# Nanobody edits against a Sphingobium PqqD family chaperone

The starting design is a nanobody (VHH) modelled with all three CDR loops against its target, the HPr-rel-A system PqqD family peptide chaperone from an unclassified Sphingobium. All structures and outcomes here come from computation, not from experiment.

Target sequence: MTVPTRYRAAPATDLIVRALDDITLIYHRPSSQTHMVASPVPEILDALRTTPLTAPLPEREGPGVGSERSEPPAHATQTPAQILTTLSTHFDLGDPATARPVIAAHLEEMVALGLIHRA

Starting design: QVQLQESGGGLVQAGGSLRLSCAASGSILGIYKMGWYRQAPGKEREFVATISFLGRTKYADSVKGRFTISRDNAKNTVYLQMNSLKPEDTAVYYCAVFTLSSGGGFKPKEYWGQGTQVTVSS

A model of the two together, with the target as the first chain:
Amino acid sequence: MTVPTRYRAAPATDLIVRALDDITLIYHRPSSQTHMVASPVPEILDALRTTPLTAPLPEREGPGVGSERSEPPAHATQTPAQILTTLSTHFDLGDPATARPVIAAHLEEMVALGLIHRA
Amino acid sequence: QVQLQESGGGLVQAGGSLRLSCAASGSILGIYKMGWYRQAPGKEREFVATISFLGRTKYADSVKGRFTISRDNAKNTVYLQMNSLKPEDTAVYYCAVFTLSSGGGFKPKEYWGQGTQVTVSS
Repeated sequence: MTVPTRYRAAPATDLIVRALDDITLIYHRPSSQTHMVASPVPEILDALRTTPLTAPLPEREGPGVGSERSEPPAHATQTPAQILTTLSTHFDLGDPATARPVIAAHLEEMVALGLIHRA
Repeated sequence: QVQLQESGGGLVQAGGSLRLSCAASGSILGIYKMGWYRQAPGKEREFVATISFLGRTKYADSVKGRFTISRDNAKNTVYLQMNSLKPEDTAVYYCAVFTLSSGGGFKPKEYWGQGTQVTVSS
């Protein structure tokens, strides 16, 4: 019996990201290492960082004003299935049964590089 | 290492169609881009089309609207559908695969097929 692994992006202050056409360079401050990555790694990282919050209503958001005093979660955790769902809204990844193991493999490599953490 | 197997070349009359295929095997997890290049006799190899892992395509201006690149992720295969072929499309077509090591480090690699002849008769 296995609970799906959950993942969270490394803190934004840990990473300096520079996209160069098909390749992205990521400097990981805690390790002082620079990593060269390509799709889908930058997109996975973006998916983990852009945890959806309800978009602010147009002006005069009277209802819900008090809840803004609470800090939103710094980083939501996500499973490979949730990440795949998010990526599939923007990209054609083909059959989910084929895509999920590929995404899961990339997630574990990103953990090894310090770009994301297991929750 | 990536191994490539190309197919689909041949002789076709102008205005006809061909579909090239290139299947990748071996260490395929690090592939971020696949594509097609061509070389006519006496000319430099030139870009035809590429497709990224997430489906972003690019085409040479000379083939836009006539050629379509696609990818079957389940088979790790890239295709080039060539329509409205012209004698100037005659060339050896090469499949190319671009990898990046997934364990870090800065080690991009390119793998090339043996090439398949496409001949378009007038």

Numbering is sequential along each chain, not by an antibody scheme. CDR1 reaches from the target's Asp22 and Ile23 to the helix carrying His106. CDR2 sets Phe53 and Leu54 around target Pro40, and CDR3 lays Leu100 along target Met36, Val37 and Ala38. Binder Lys33 and Lys58 form salt bridges with target Asp22 and Asp21, respectively.

## Phe53→Tyr and Leu54→Ile

The mutant with Phe53→Tyr and Leu54→Ile is a better predicted binder than the starting design and becomes the current lead. Tyr53 keeps target Pro40 and Val102 and adds Leu93, while Ile54 occupies leucine's site among target Ser39, Pro40, Glu43, Phe91 and Leu93. Binder Lys58 also gains a salt bridge to target Asp22. The fit may be closer, but neither edit can be credited alone.

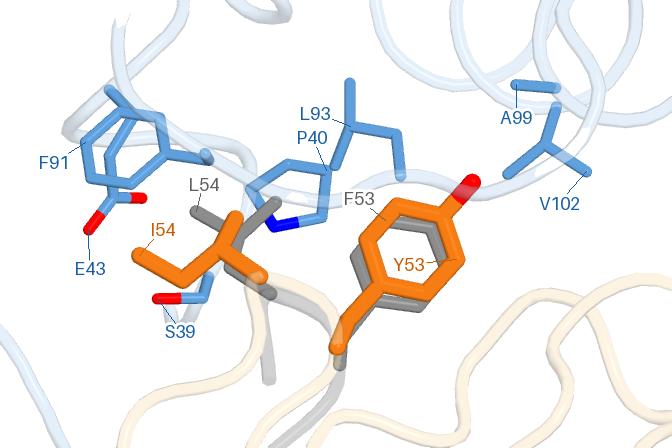
Leu54→Ile and Phe53→Tyr, with old side chains gray, new ones orange, and target residues including Pro40, Phe91 and Leu93 blue. In every panel, a dashed line is a polar contact in that particular model; the text follows the consensus of the predictions, so the two can differ.

## Leu29→Phe and Ile54→Tyr

With Leu29→Phe and Ile54→Tyr, the nanobody is predicted to bind far more weakly than the current lead. Leu29 lies against the target's His106 helix and Ile54 beside target Phe91. The larger rings may crowd these sites, though the mutant cannot be placed reliably.

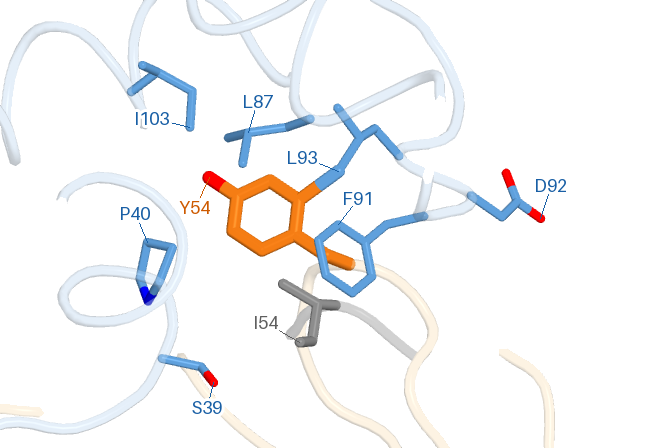
Ile54→Tyr near target Ser39, Pro40 and Phe91.

## Leu100→Trp

Leu100→Trp makes a far poorer predicted binder. Leucine nestles against target Ile23, Met36, Val37 and Ala38, whereas tryptophan only grazes Ser39 and His106. The nanobody shifts and CDR1 loses contacts too, suggesting that the indole is too bulky for this hydrophobic patch.

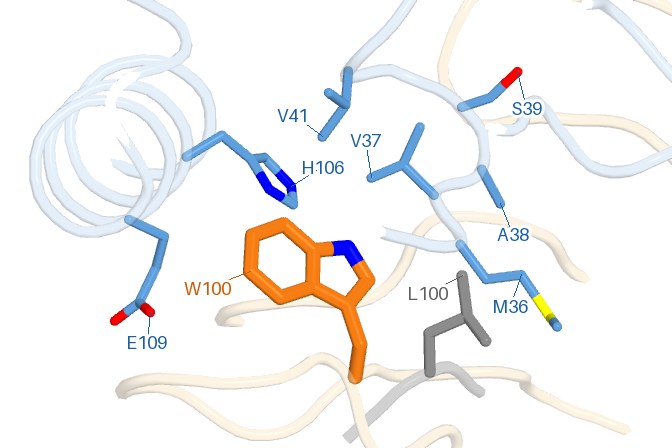
Leu100→Trp near target Met36, Val37, Ala38 and His106.

## Phe106→Gly

The Phe106→Gly mutant is predicted to bind more tightly and becomes the current lead. The phenylalanine only brushes target Met36 and Leu113, and glycine stays marginally in touch with Met36. The ring appears dispensable, but the contacts do not explain the gain.

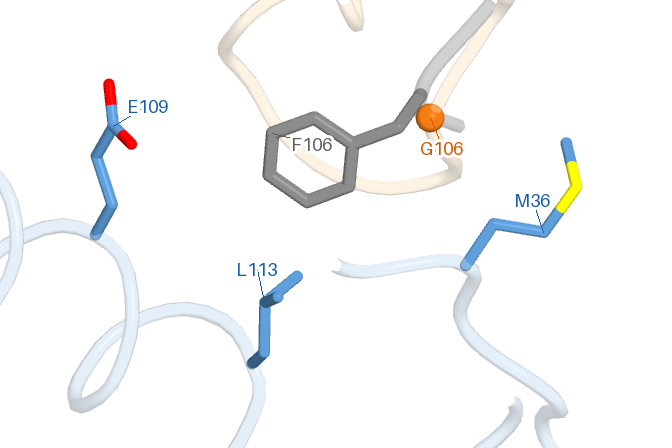
Phe106→Gly near target Met36, Glu109 and Leu113.

## Leu29→Ile and Tyr53→Asp

Together, Leu29→Ile and Tyr53→Asp give a far poorer predicted binder. Position 29 loses target Ala105 and His106, and Asp53 makes only glancing contacts where tyrosine covers target Pro40, Leu93 and Val102. A charge plausibly suits this nonpolar surface badly, and new backbone hydrogen bonds to target Asp92 do not compensate.

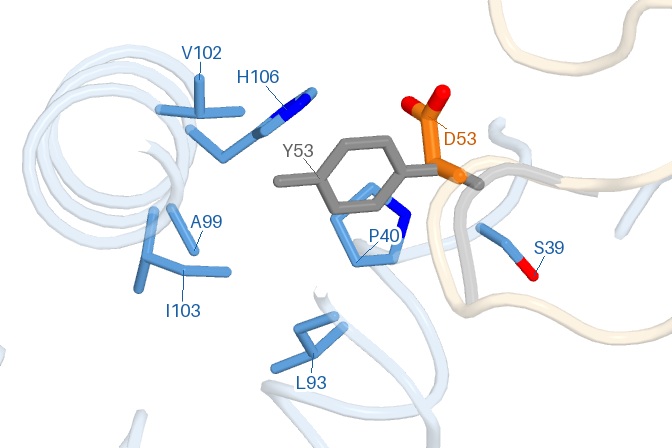
Tyr53→Asp near target Pro40, Leu93 and Val102.

## Leu29→Thr, Tyr53→Arg and Leu100→Tyr

The mutant combining Leu29→Thr, Tyr53→Arg and Leu100→Tyr is predicted to bind much more weakly. It finds no dependable position on the target. Hydrophobic contacts around target His106, Pro40 and Val37 all receive more polar side chains at once, so the loss cannot be apportioned.

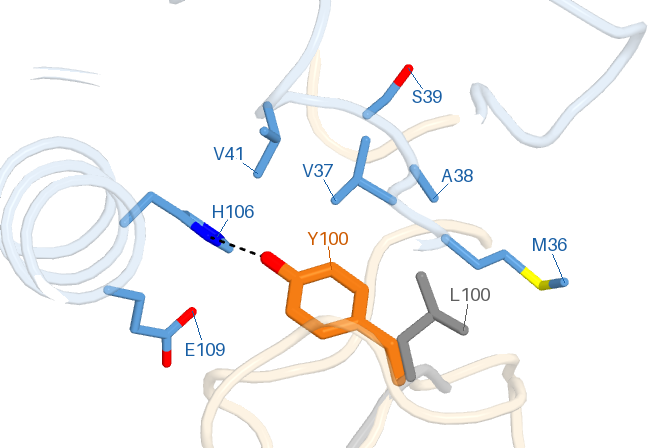
Leu100→Tyr near target Met36, Val37 and Ala38.

## Lys33→Glu

Lys33→Glu yields a poorer predicted binder. Lysine rests against target Asp22 in a salt bridge, whereas glutamate puts a second negative charge beside it. Trading attraction for repulsion is the likely cause.

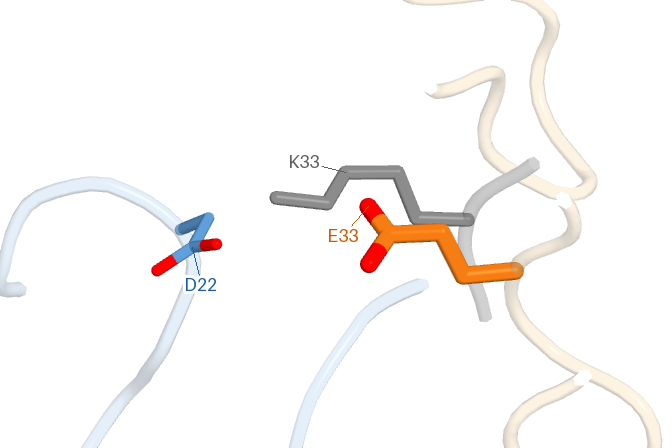
Lys33→Glu beside target Asp22.

## Ile54→His

With Ile54→His, the design is predicted to bind far more weakly. Isoleucine sits between the target's Pro40 and Phe91 loops, but the mutant has no reliable binding mode. A flat, polar ring is probably a poor substitute for a compact aliphatic group here.

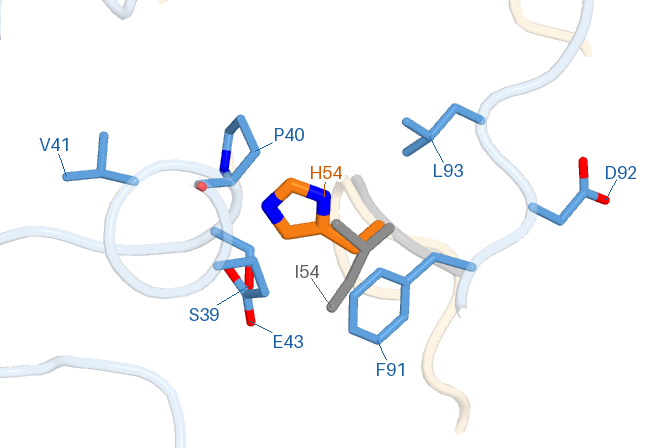
Ile54→His, overlaid on the earlier design's pose, near target Pro40, Glu43 and Phe91.

## Gly30→Phe and Gly104→Ala

Gly30→Phe with Gly104→Ala produces a better predicted binder, and both edits are carried forward. Where Gly30 has no lasting contact, Phe30 meets target Pro40, Val102 and His106, although binder Leu29 gives up target Ala105 and His106. Position 104 remains peripheral, near target Leu113. The ring's new packing is a plausible explanation, but the edits are not tested separately.

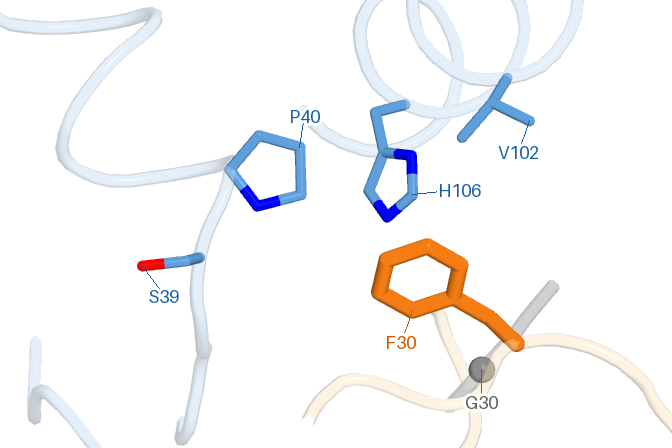
Gly30→Phe near target Pro40, Val102 and His106.

## Phe30→Arg and Tyr53→Phe

The Phe30→Arg and Tyr53→Phe mutant is predicted to bind more weakly than the current lead. Arg30 exchanges the ring's packing for a salt bridge with target Glu109, while Phe53 keeps tyrosine's partners. The bridge may not repay the lost packing, though the missing hydroxyl could also matter.

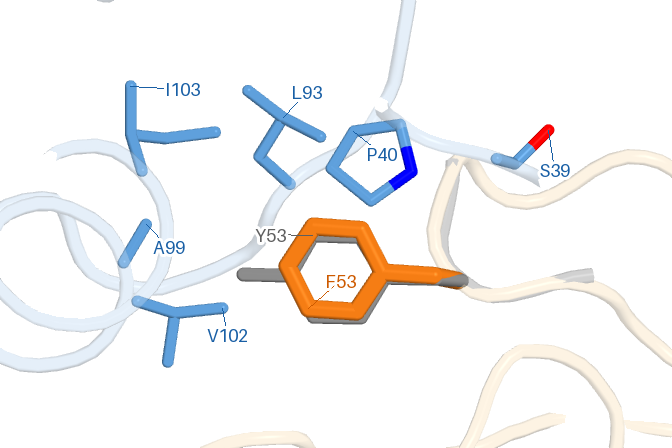
Tyr53→Phe near target Pro40, Leu93 and Val102.

## Tyr32→Gly, Ile54→Thr and Gly106→Val

Combining Tyr32→Gly, Ile54→Thr and Gly106→Val gives a much poorer predicted binder. Its placement is uncertain. The edits remove the ring covering target Ile23 and Ala38, put a smaller, polar residue beside target Phe91, and add bulk near target Met36. Any of these could contribute.

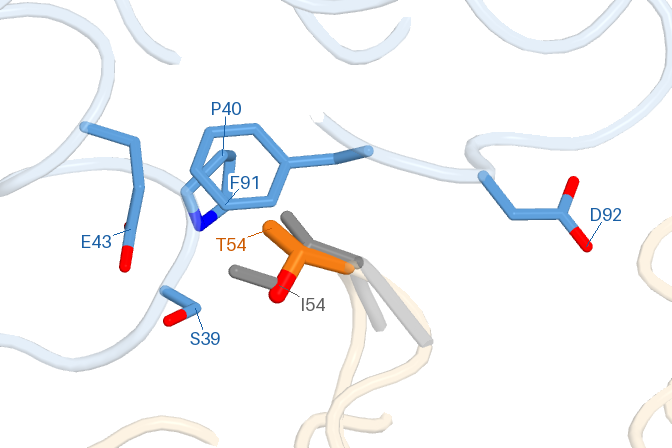
Ile54→Thr, overlaid on the earlier design's pose, near target Ser39, Glu43 and Phe91.

## Phe30→Tyr, Tyr32→Asn and Tyr53→Ile

After Phe30→Tyr, Tyr32→Asn and Tyr53→Ile, the nanobody is predicted to bind far more weakly. No trustworthy complex emerges. In the current lead these rings cover target Ile23, Ala38, Pro40 and Val102, so disrupted aromatic packing is a reasonable guess.

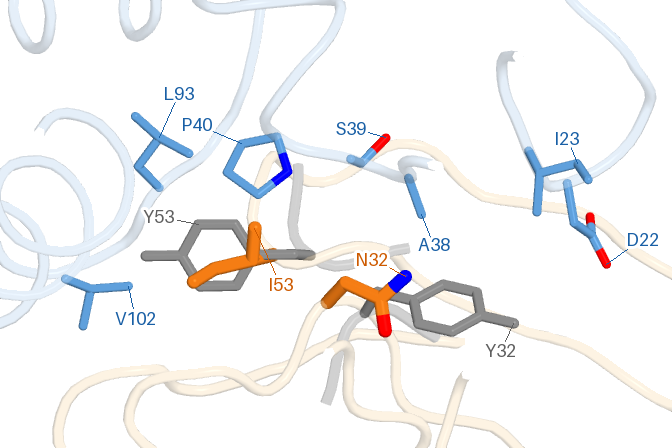
Tyr53→Ile and Tyr32→Asn near target Ile23, Ala38, Pro40 and Val102.

## Ile54→Gln and Gly103→Leu

Ile54→Gln plus Gly103→Leu is a far poorer predicted binder. The mutant has no well-defined orientation. Gly103 only skims target Leu113, while Ile54 has close side-chain contacts and a backbone hydrogen bond to target Asp92. The polar glutamine is therefore a suspect, without clearing Leu103.

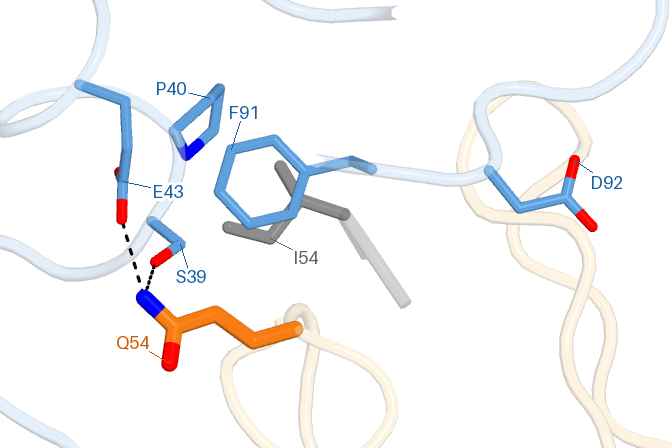
Ile54→Gln near target Glu43, Phe91 and Asp92.

## Gly55→Lys, Ser102→His and Gly103→Met

With Gly55→Lys, Ser102→His and Gly103→Met, the mutant is predicted to bind more tightly and becomes the current lead. Lys55 turns a faint contact with target Asp92 into a salt bridge. His102 keeps serine's contact with target Glu109 and adds Leu113. Met103 lies against Glu109, and both new CDR3 residues hydrogen-bond to it through their backbones.

Binder Arg56 loses a salt bridge to target Glu43, and Ile54 loses target Pro40. Engaging Asp92 and Glu109 seems to outweigh this, though each edit's share is unknown.

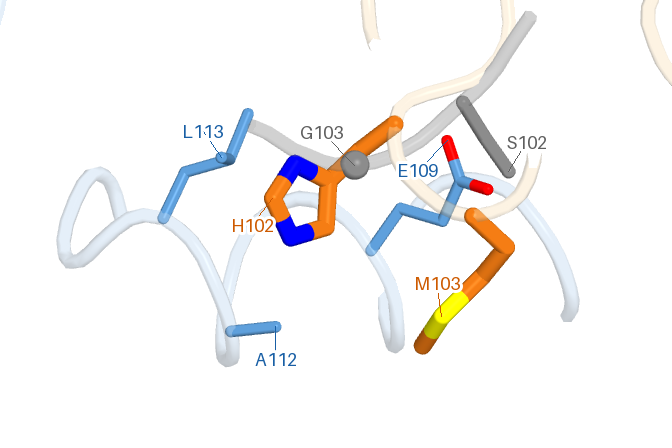
Ser102→His and Gly103→Met near target Glu109, Ala112 and Leu113.

## Leu29→Ile, Phe30→Leu and Leu100→Phe

Leu29→Ile, Phe30→Leu and Leu100→Phe make a far poorer predicted binder. Ile29 adds target Ala105 and Phe100 adds target Ile23, but Leu30 loses the ring's hold on target Ala105, His106 and Glu109. Hydrogen bonds from binder Ser101 and Met103 to Glu109 also disappear, perhaps because the larger Phe100 displaces CDR3.

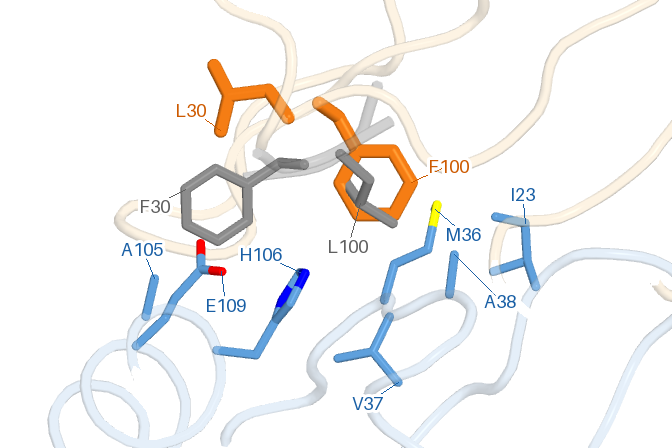
Leu100→Phe and Phe30→Leu near target Ile23, Met36, His106 and Glu109.

## Leu29→Phe and Tyr53→Asn

The mutant carrying Leu29→Phe and Tyr53→Asn is predicted to bind more weakly. Position 29 moves from target Val102 to Ala105 and His106. Asn53 hydrogen-bonds to the backbone of target Ser39 but leaves Pro40, Leu93 and Val102, which may cost more than the bond returns.

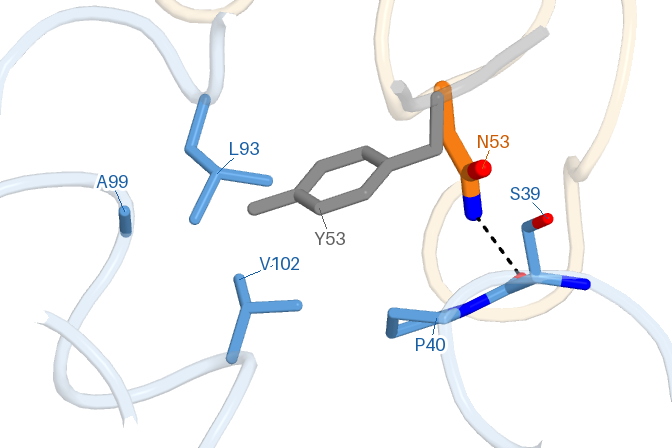
Tyr53→Asn near target Ser39, Pro40 and Leu93.

## Lys58→Tyr

Lys58→Tyr leaves predicted binding about the same, and the current lead keeps its lysine. Salt bridges to target Asp21 and Asp22 vanish, and tyrosine makes no persistent contact. These bridges apparently add little, perhaps because water competes for them.

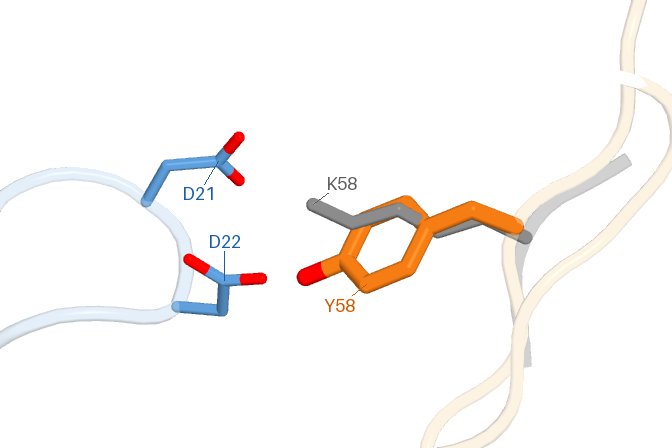
Lys58→Tyr near target Asp21 and Asp22.

## Ile54→Gly

The Ile54→Gly mutant is a far poorer predicted binder. Isoleucine presses against target Ser39, Glu43 and Phe91, whereas glycine hardly reaches the site, and binder Met103 also loses its packing against target Glu109. The edit probably leaves a gap and loosens CDR2.

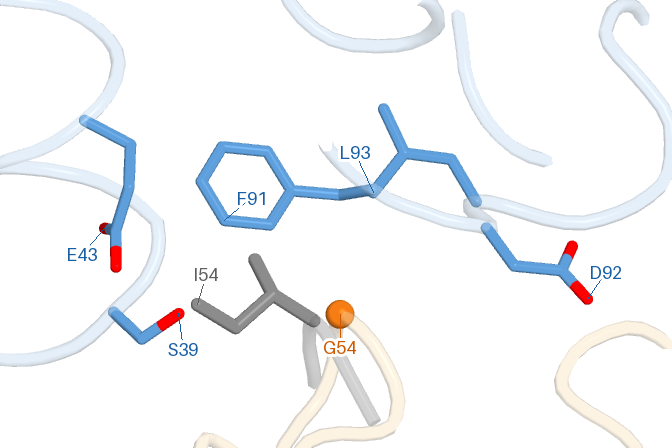
Ile54→Gly near target Ser39, Glu43 and Phe91.

## The final design and what the target favors

The best design carries Gly30→Phe, Phe53→Tyr, Leu54→Ile, Gly55→Lys, Ser102→His, Gly103→Met, Gly104→Ala and Phe106→Gly. It is a far better predicted binder than the start, with a confidently modelled interface.

Final sequence: QVQLQESGGGLVQAGGSLRLSCAASGSILFIYKMGWYRQAPGKEREFVATISYIKRTKYADSVKGRFTISRDNAKNTVYLQMNSLKPEDTAVYYCAVFTLSHMAGGKPKEYWGQGTQVTVSS

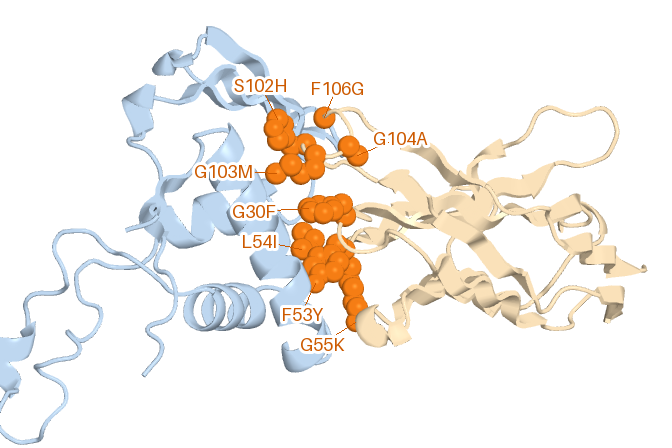
The whole final complex, with the target pale blue, the binder pale orange and side chains that differ from the start as orange spheres.

The predictions favor a closely fitted hydrophobic center. They prefer a branched aliphatic side chain at binder position 54, beside target Phe91, and leucine at 100, along target Met36 to Ala38. Aromatic rings are favored at binder positions 30, 32 and 53, although that evidence comes from combined edits.

Around this center, the predictions favor partners for the target's acidic residues: Lys33 for Asp22 and, as a jointly tested set, Lys55 for Asp92 with His102 and Met103 offering their backbones to Glu109. Binder Lys58 is replaceable, and position 106 needs no side chain.

They argue against glycine, polar residues or rings at binder position 54, aromatic bulk at 100, charged or smaller residues at 53, and negative charge at 33. The clearest cases are the single edits to histidine or glycine at 54, tryptophan at 100 and glutamate at 33.